A glutamate on a helix of UPF0147 protein PYRAB16980 stands out in the site considered here, because a run of consecutive nanobody residues all make hydrogen bonds to it. That protein is our target, and the nanobody is our binder.

The target sequence: MSDVEERINQIIQVLREQVVQDTAVPRNIRRAAEQAIEALMNKEKEPAVRAADAIAILEEISEDPNMPLHTRTIIWEVLGALEQIK

The starting nanobody: QLQLQESGPGLVKPSETLSLTCTVSGGSVSSGSYYWGWIRQPPGKGLEWIGHIIVGRGPSYNPSLENRVTISVDTSKNQFSLKLSSVTAADTAVYYCARGNILLVENGGFDVRGQGTLVTVSS

Modelled complex:
């Protein structure tokens, strides 16, 4: 597995375990994380395109006032990791 | 809320094995989105990374210690452990267990740390 694919898999794992599976997180935010995961799994596109698509999805909910503070930190870490994928 | 608590003997004789356990509460040691590690601080010195483990991938160790260190996980007890063999007085330190987010493993860092436990190596 390439280094970039390993990094993408790590991002997917964080989104799944720390956002999607956390029932304290509002449904719209969990759904955005699911959509970001689907974009990252689309191997018909280049990794940078997959990352850009995921960024766009997550940025749409990044200012949601109902996002728990802990989840906001996770989303920021995920966005930072996605920006490193070129 | 996640808490980490070190346990084990505070006094170890030279040449024996230092053995510590970290009990995880408020979270699961089996999570694949975190790594679990050990650091230490010898008296009057800075923090030294000992190693960490990613469940499903295995351990990574500080090269200066790798011949003497074993880190393992017991998922049934929600614990992870440190064994450091053939200790000398240079291994006297405060030992901390810690957790880090897997996205940051290459940058080195822990987001939660235990209170620490002093282990003295002495005759």
């Amino acid at each position: 597995m390439s280094d970039v694919e390993e990094r993408i898999n790590q991002i997917i794992q964080v989104l799944r375990e720390q956002v999607v599976q956390d029932t304290a997180v509002p449904r719209n935010i969990r759904r955005a994380a699911e959509q970001a995961i689907e974009a990252l799994m689309n191997k018909e596109k280049e990794p940078a395109v997959r990352a850009a698509d995921a960024i766009a999805i997550l940025e749409e909910i990044s200012e949601d006032p109902n996002m728990p503070l802990h989840t906001r930190t996770i989303i920021w870490e995920v966005l930072g990791a996605l920006e490193q994928i070129k | 809320q996640l808490q980490l608590q070190e346990s084990g003997p505070g006094l170890v004789k030279p040449s024996e094995t230092l053995s510590l356990t970290c009990t995880v509460s408020g979270g699961s040691v089996s999570s694949g989105s975190y790594y679990w590690g050990w650091i230490r601080q010898p008296p009057g010195k800075g923090l030294e990374w000992i190693g960490h483990i990613i469940v499903g991938r295995g351990p990574s160790y500080n090269p200066s210690l790798e011949n003497r260190v074993t880190i393992s996980v017991d998922t049934s007890k929600n614990q992870f452990s440190l064994k450091l063999s053939s200790v000398t007085a240079a291994d006297t330190a405060v030992y901390y267990c810690a957790r880090g987010n897997i996205l940051l493993v290459e940058n080195g860092g822990f987001d939660v740390r235990g209170q620490g436990t002093l282990v003295t190596v002495s005759s």

Numbering runs sequentially along each chain and follows no antibody scheme. The glutamate is target E17, and its partners are binder S31, G32 and S33 in CDR1. The rest of the site mixes polar target residues, such as E6, Q10, Q18 and E77, with nonpolar ones, such as I11, V14 and V78. Every structure and every statement about binding here comes from computation, and none has been checked by experiment. Each variant is built on the current lead, which at first is the starting design.

Q: Binder S31 hydrogen-bonds to target E17. What does S31T do?

A: Predicted affinity is lower, and the starting design stays the lead. The variant cannot be placed on the target with confidence. Threonine keeps the hydroxyl, so its extra methyl may be awkward here, but there are no reliable contacts to confirm that.

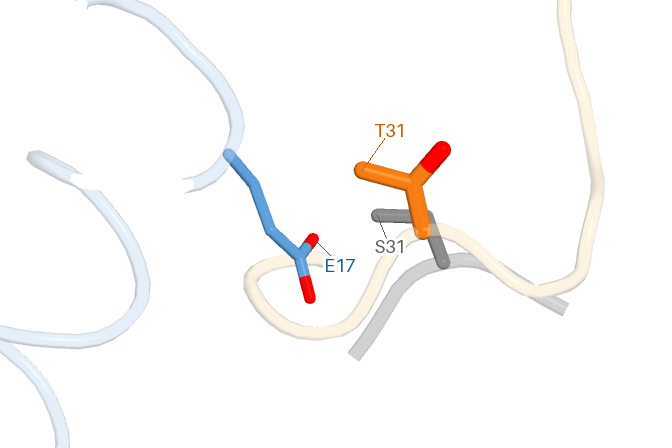
S31T laid onto the earlier design's pose, with the old side chain in gray, the new one in orange and target E17 in blue. The close-ups each come from a single predicted structure, whose polar contacts are dashed; the text goes by what most predictions agree on, which may be fewer bonds.

Q: In CDR3, binder N101 hydrogen-bonds to target E77. How does N101H fare?

A: Predicted binding is reduced, so asparagine stays. No dependable model of the complex emerges. Histidine can also donate a hydrogen bond, but its rigid, polar ring may fit this spot less well.

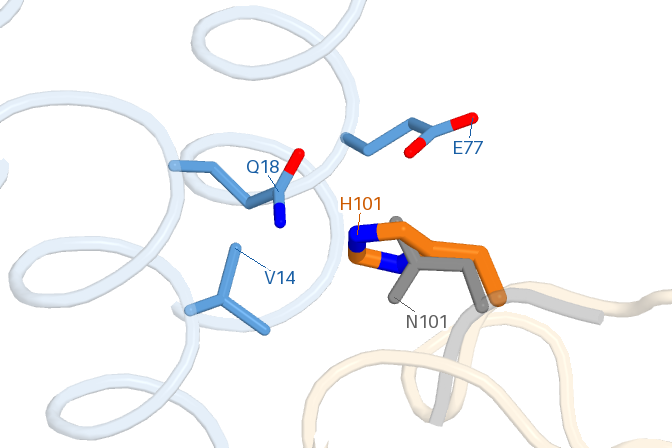
N101H with target V14, Q18 and E77.

Q: Take the same N101, with its hydrogen bond to target E77. What follows from N101L?

A: This variant is expected to be a far stronger binder, and it becomes the current lead. L101 rests against target V14, I74 and E77, while binder S33 loses its packing against E17. The likely explanation is that position 101 faces a largely nonpolar surface, and covering it is worth more than the asparagine's hydrogen bond.

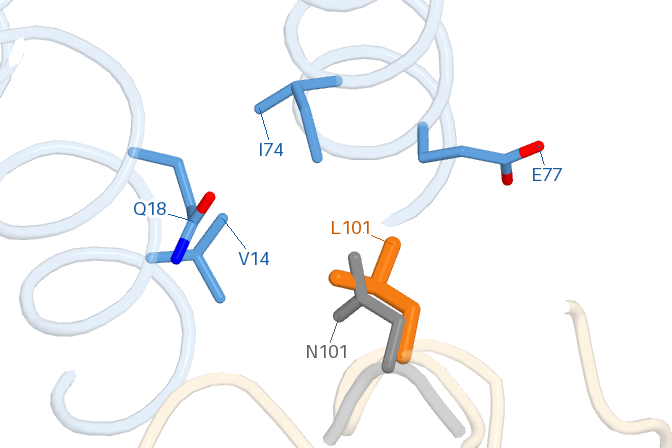
N101L with target V14, Q18, I74 and E77.

Q: Binder L101 now lies against target V14, I74 and E77. What about L101D?

A: Predicted affinity is much lower, and leucine is retained. The binding geometry becomes uncertain. Aspartate would bring a negative charge up to both the nonpolar surface and the acidic E77, which plausibly costs on both accounts.

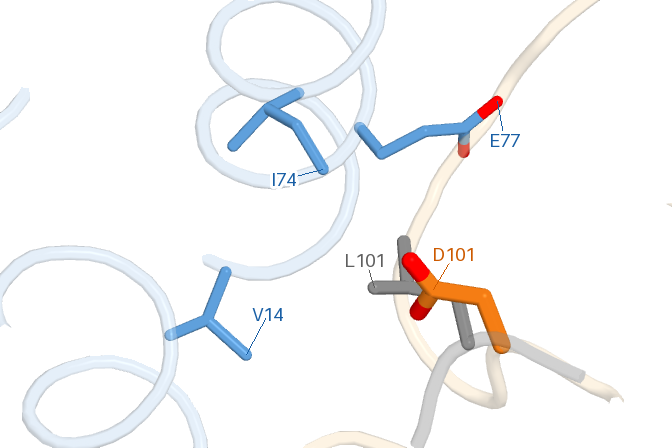
L101D laid onto the earlier design's pose, beside target V14, I74 and E77.

Q: Back in CDR1, binder S33 hydrogen-bonds to target E17 and Q18 and also leans on Q18. What is the effect of S33V?

A: The variant is expected to be a weaker binder and is set aside. Valine touches target Q13, V14, E17 and Q18, but the hydrogen bonds are gone. Wider contact apparently does not make up for the hydroxyl that serves these polar side chains.

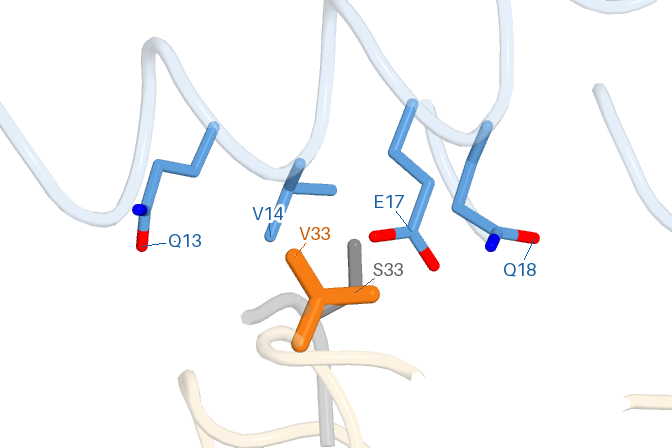
S33V with target Q13, V14, E17 and Q18.

Q: Next door, binder Y34 sits against target Q18 and hydrogen-bonds to it. Where does Y34W leave us?

A: Predicted binding is essentially unchanged, and the lead keeps tyrosine. Tryptophan still contacts Q18, without the hydrogen bond. Either that bond contributes little or the larger ring compensates for it.

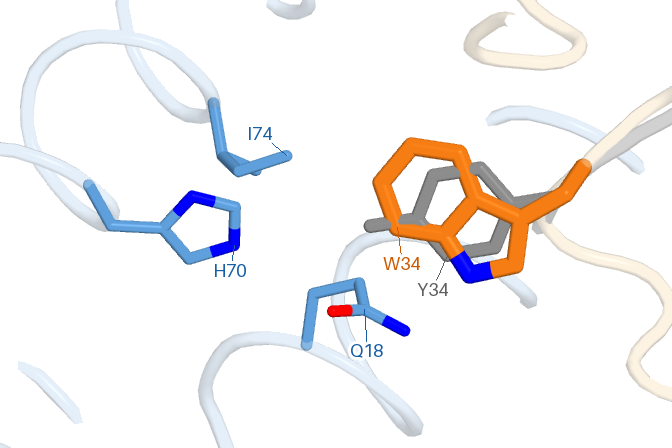
Y34W with target Q18, H70 and I74.

Q: Starting again from Y34, with its packing and hydrogen bond to target Q18, what does Y34M give?

A: Predicted affinity is about the same, so tyrosine remains. Methionine also lies against Q18, and binder S33 shifts its packing from target Q18 to E17. Together with the tryptophan variant, this suggests that a sizeable side chain touching Q18 is enough, with neither a ring nor a hydroxyl required.

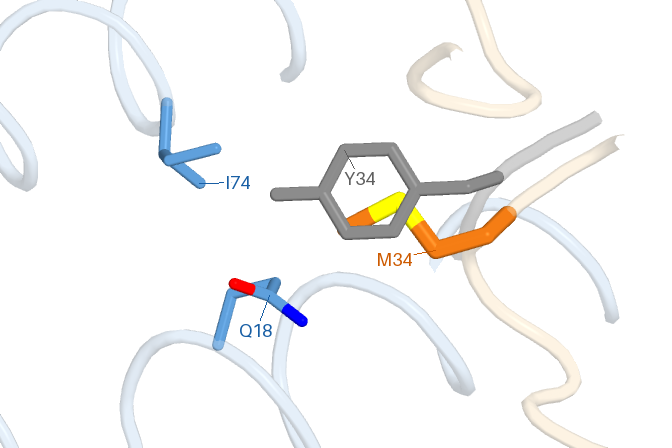
Y34M with target Q18 and I74.

Q: In CDR2, binder R57 forms a salt bridge with target E6. What happens with R57K?

A: Predicted binding is improved, and K57 joins L101 in the current lead. Lysine makes a salt bridge with the same E6, so the contacts do not explain the gain. Its shorter side chain may simply reach the carboxylate more comfortably.

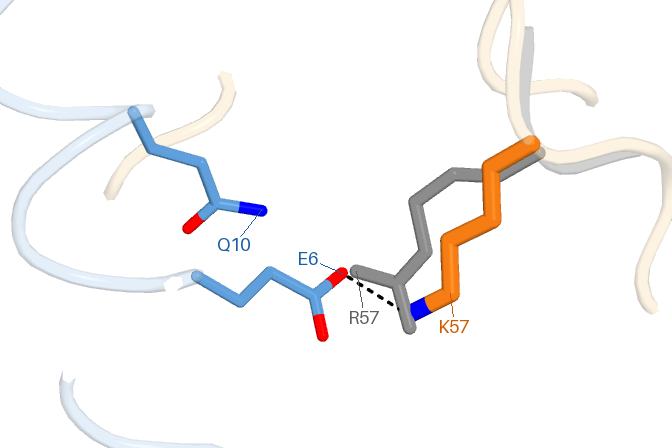
R57K with target E6 and Q10.

Q: Binder I102, in CDR3, rests on target Q10. How does I102D compare?

A: It is expected to be a much weaker binder, and isoleucine stays. The model gives no trustworthy arrangement of the two proteins. Aspartate offers less surface for packing and is costly to strip of water, which may be why it suits this position poorly.

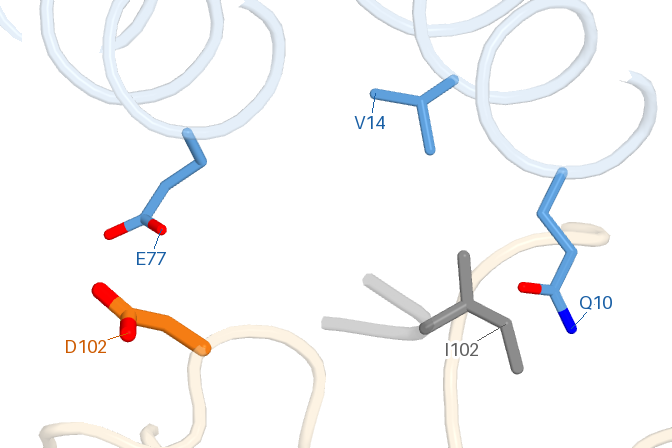
I102D laid onto the earlier design's pose, near target Q10, V14 and E77.

Q: Binder S33 hydrogen-bonds to target E17 through backbone and side chain, and both bonds to and touches Q18. What comes of S33I?

A: Predicted binding is greatly reduced, and the lead is unaltered. Isoleucine contacts target Q13, V14, E17 and Q18 but makes none of serine's hydrogen bonds. Binder Y34 also loses its hold on Q18, and binder L101 its contact with target I74. The bulkier side chain seems to displace other parts of the interface.

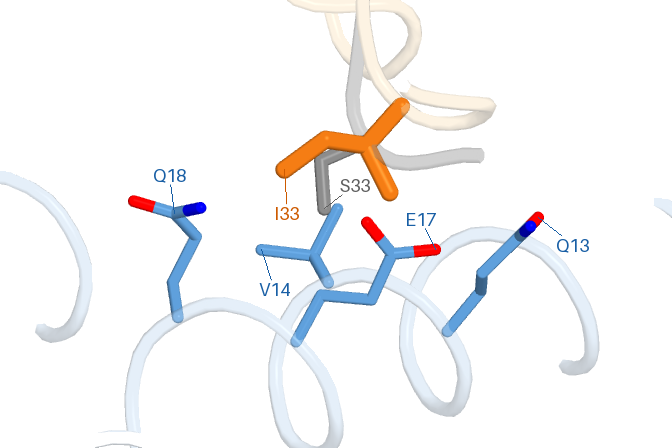
S33I with target Q13, V14, E17 and Q18.

Q: In CDR3, binder L104 lies against target E77. What does L104N do?

A: Predicted affinity is higher, and N104 is carried forward. The asparagine hydrogen-bonds to E77, and an amide is probably a better neighbor for that carboxylate than a hydrocarbon is. Notice that the opposite exchange helps at position 101, where leucine also reaches target V14 and I74. Two positions beside one glutamate can favor different chemistry.

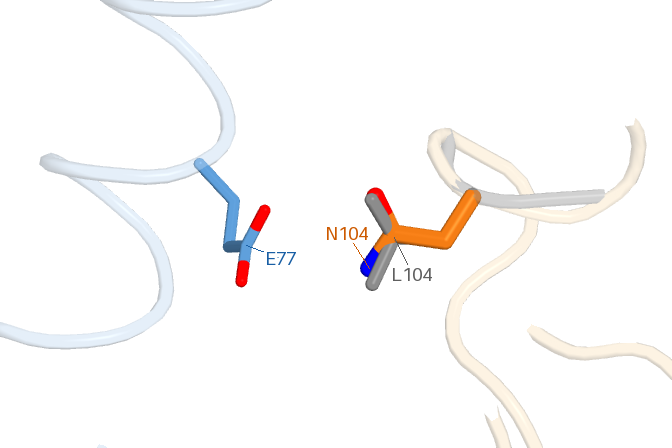
L104N with target E77.

Q: Binder G32, in CDR1, only grazes target Q13 and E17. What is the result of G32R?

A: There is no appreciable change in predicted binding, so glycine stays. Arginine settles against Q13, with no salt bridge to E17. Whatever the added contact earns may be spent on restraining a long, flexible side chain.

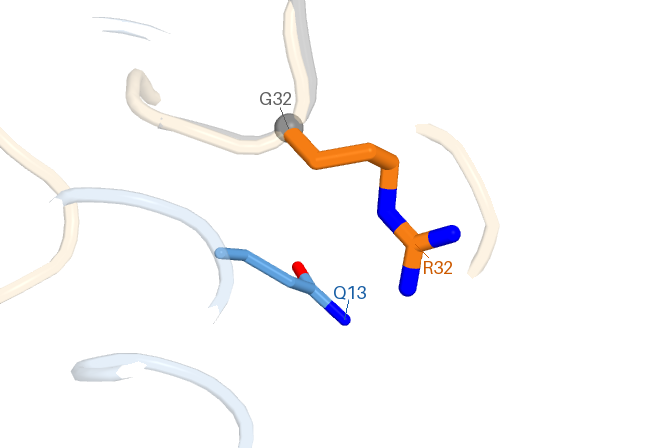
G32R with target Q13.

Q: Binder G109, in CDR3, has no consistent contact with the target. What is the result of G109R?

A: The variant is expected to be a stronger binder and takes over as the current lead. R109 forms a salt bridge with target E77. The gain probably comes from supplying an opposite charge at a position where glycine has no side chain to offer.

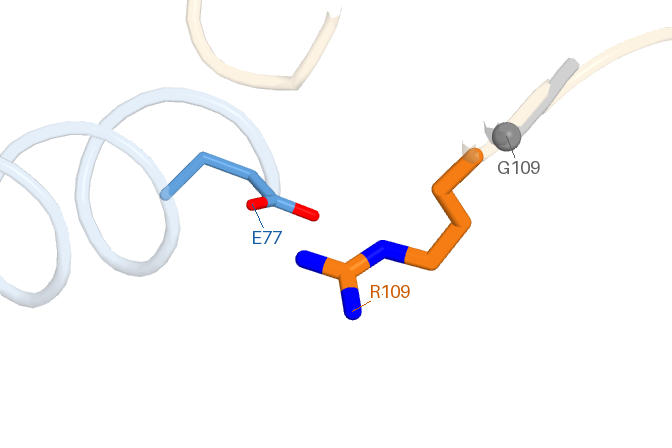
G109R with target E77.

Q: In this lead, binder S33 still hydrogen-bonds to target E17 and Q18 and rests against Q18. How does S33V fare alongside K57, N104 and R109?

A: Predicted affinity is lower, as before, and serine is kept. Valine again trades the hydrogen bonds for contact with target Q13, V14, E17 and Q18. The gains in the other loops do not seem to make those bonds dispensable.

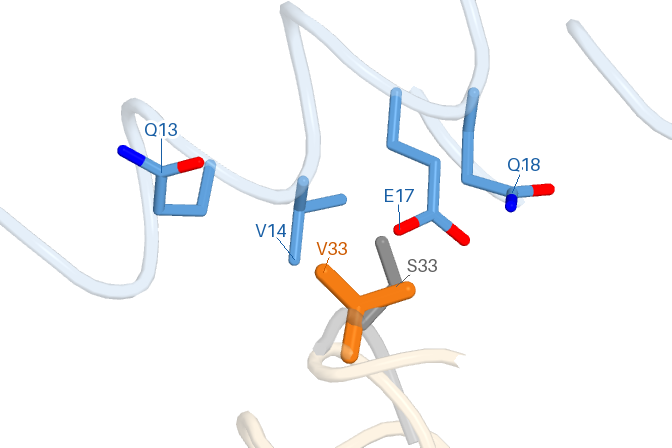
S33V in the updated lead, with target Q13, V14, E17 and Q18.

Q: With S33 making those same bonds to target E17 and Q18, what does S33I do in this background?

A: Predicted binding is reduced, though less sharply than in the earlier lead, and the substitution is dropped. Isoleucine touches target Q13, V14, E17 and Q18 without hydrogen bonding, and binder Y34 stops packing against Q18. This time binder L101 loses no contact, which may account for the milder penalty.

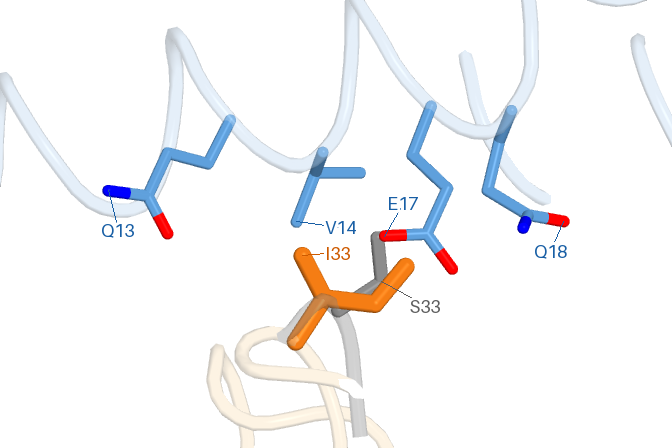
S33I in the updated lead, with target Q13, V14, E17 and Q18.

Q: Binder I102 continues to sit on target Q10. What does I102D give in the current lead?

A: Once more predicted affinity is far lower, and isoleucine remains. With no reliable placement of the variant, we cannot inspect its contacts. The same result in two backgrounds suggests a local cause, whether the lost packing, the added charge or both.

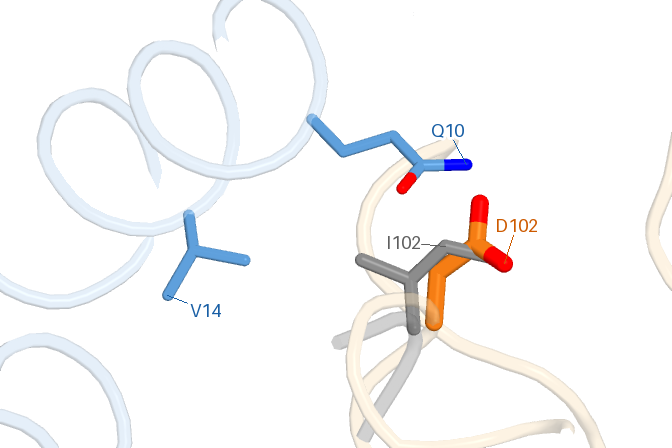
I102D with target Q10 and V14.

Q: Return to binder G32, which just brushes target Q13 and E17. What about G32F?

A: Predicted affinity holds roughly level, and the lead keeps glycine. F32 makes a backbone hydrogen bond to E17, while binder L103 loses contact with target A81. These changes may offset each other. Since arginine is also neutral here, the position appears to accept large side chains without profiting from them.

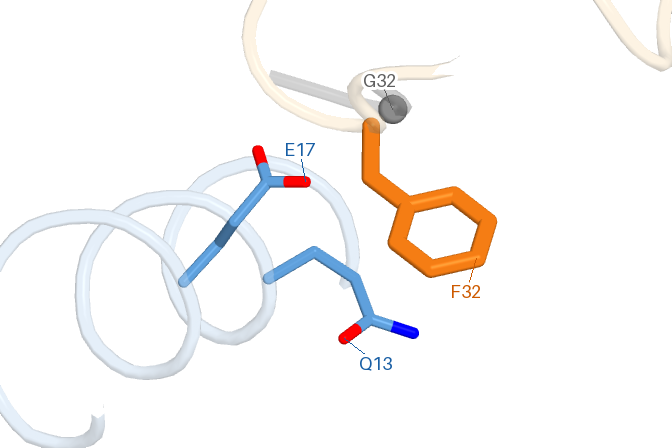
G32F with target Q13 and E17.

Q: Binder R109 makes a salt bridge with target E77. What happens with R109K?

A: Predicted binding is practically unchanged, and arginine stays. Lysine preserves the salt bridge, so what seems to matter is a positive charge that can reach E77, whichever of the two side chains carries it.

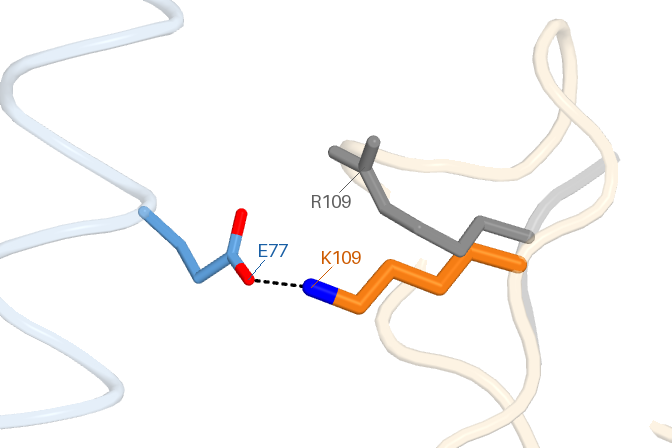
R109K with target E77.

The best design of the series is therefore R57K/N101L/L104N/G109R. It is expected to be a far stronger binder than the starting nanobody, and its interface is modelled with confidence.

Its sequence: QLQLQESGPGLVKPSETLSLTCTVSGGSVSSGSYYWGWIRQPPGKGLEWIGHIIVGKGPSYNPSLENRVTISVDTSKNQFSLKLSSVTAADTAVYYCARGLILNVENGRFDVRGQGTLVTVSS

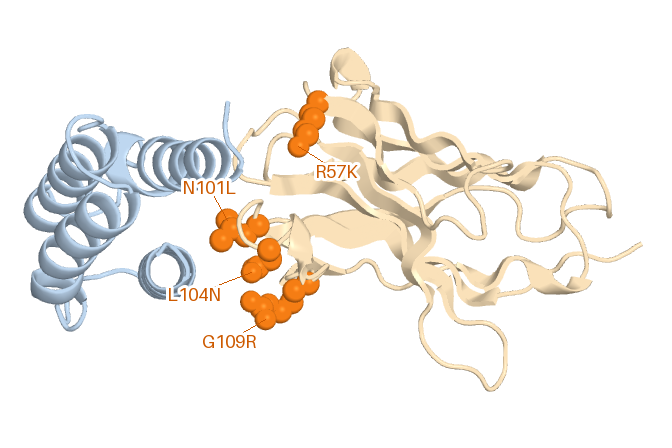
The whole final complex, with the target in pale blue, the binder in pale orange and the side chains that differ from the start as orange spheres.

What, then, does this target want from a binder? The predictions favor a nonpolar stretch in CDR3. Binder L101 covers target V14, I74 and E77 and brings the largest single gain, while I102 rests on target Q10. Binder L103 lies against target R7, Q10, I11, V14, V78 and A81 and makes a backbone hydrogen bond to R7, although no variant tests an alternative there.

Around that stretch, the predictions favor polar partners for the target's glutamates. In CDR1 this means serine at 31 for E17 and serine at 33 for E17 and Q18. Lysine is preferred to arginine at 57, opposite target E6, and either serves at 109, opposite target E77. Asparagine is preferred to leucine at 104, though its hydrogen bond to E77 is not among the final design's contacts. Position 34 accepts tyrosine, tryptophan or methionine, and position 32 accepts glycine, arginine or phenylalanine.

The substitutions to avoid, according to the predictions, are aspartate at 101 or 102, histidine or a return to asparagine at 101, threonine at 31, and valine or isoleucine at 33, where touching more of the target comes at the price of serine's hydrogen bonds.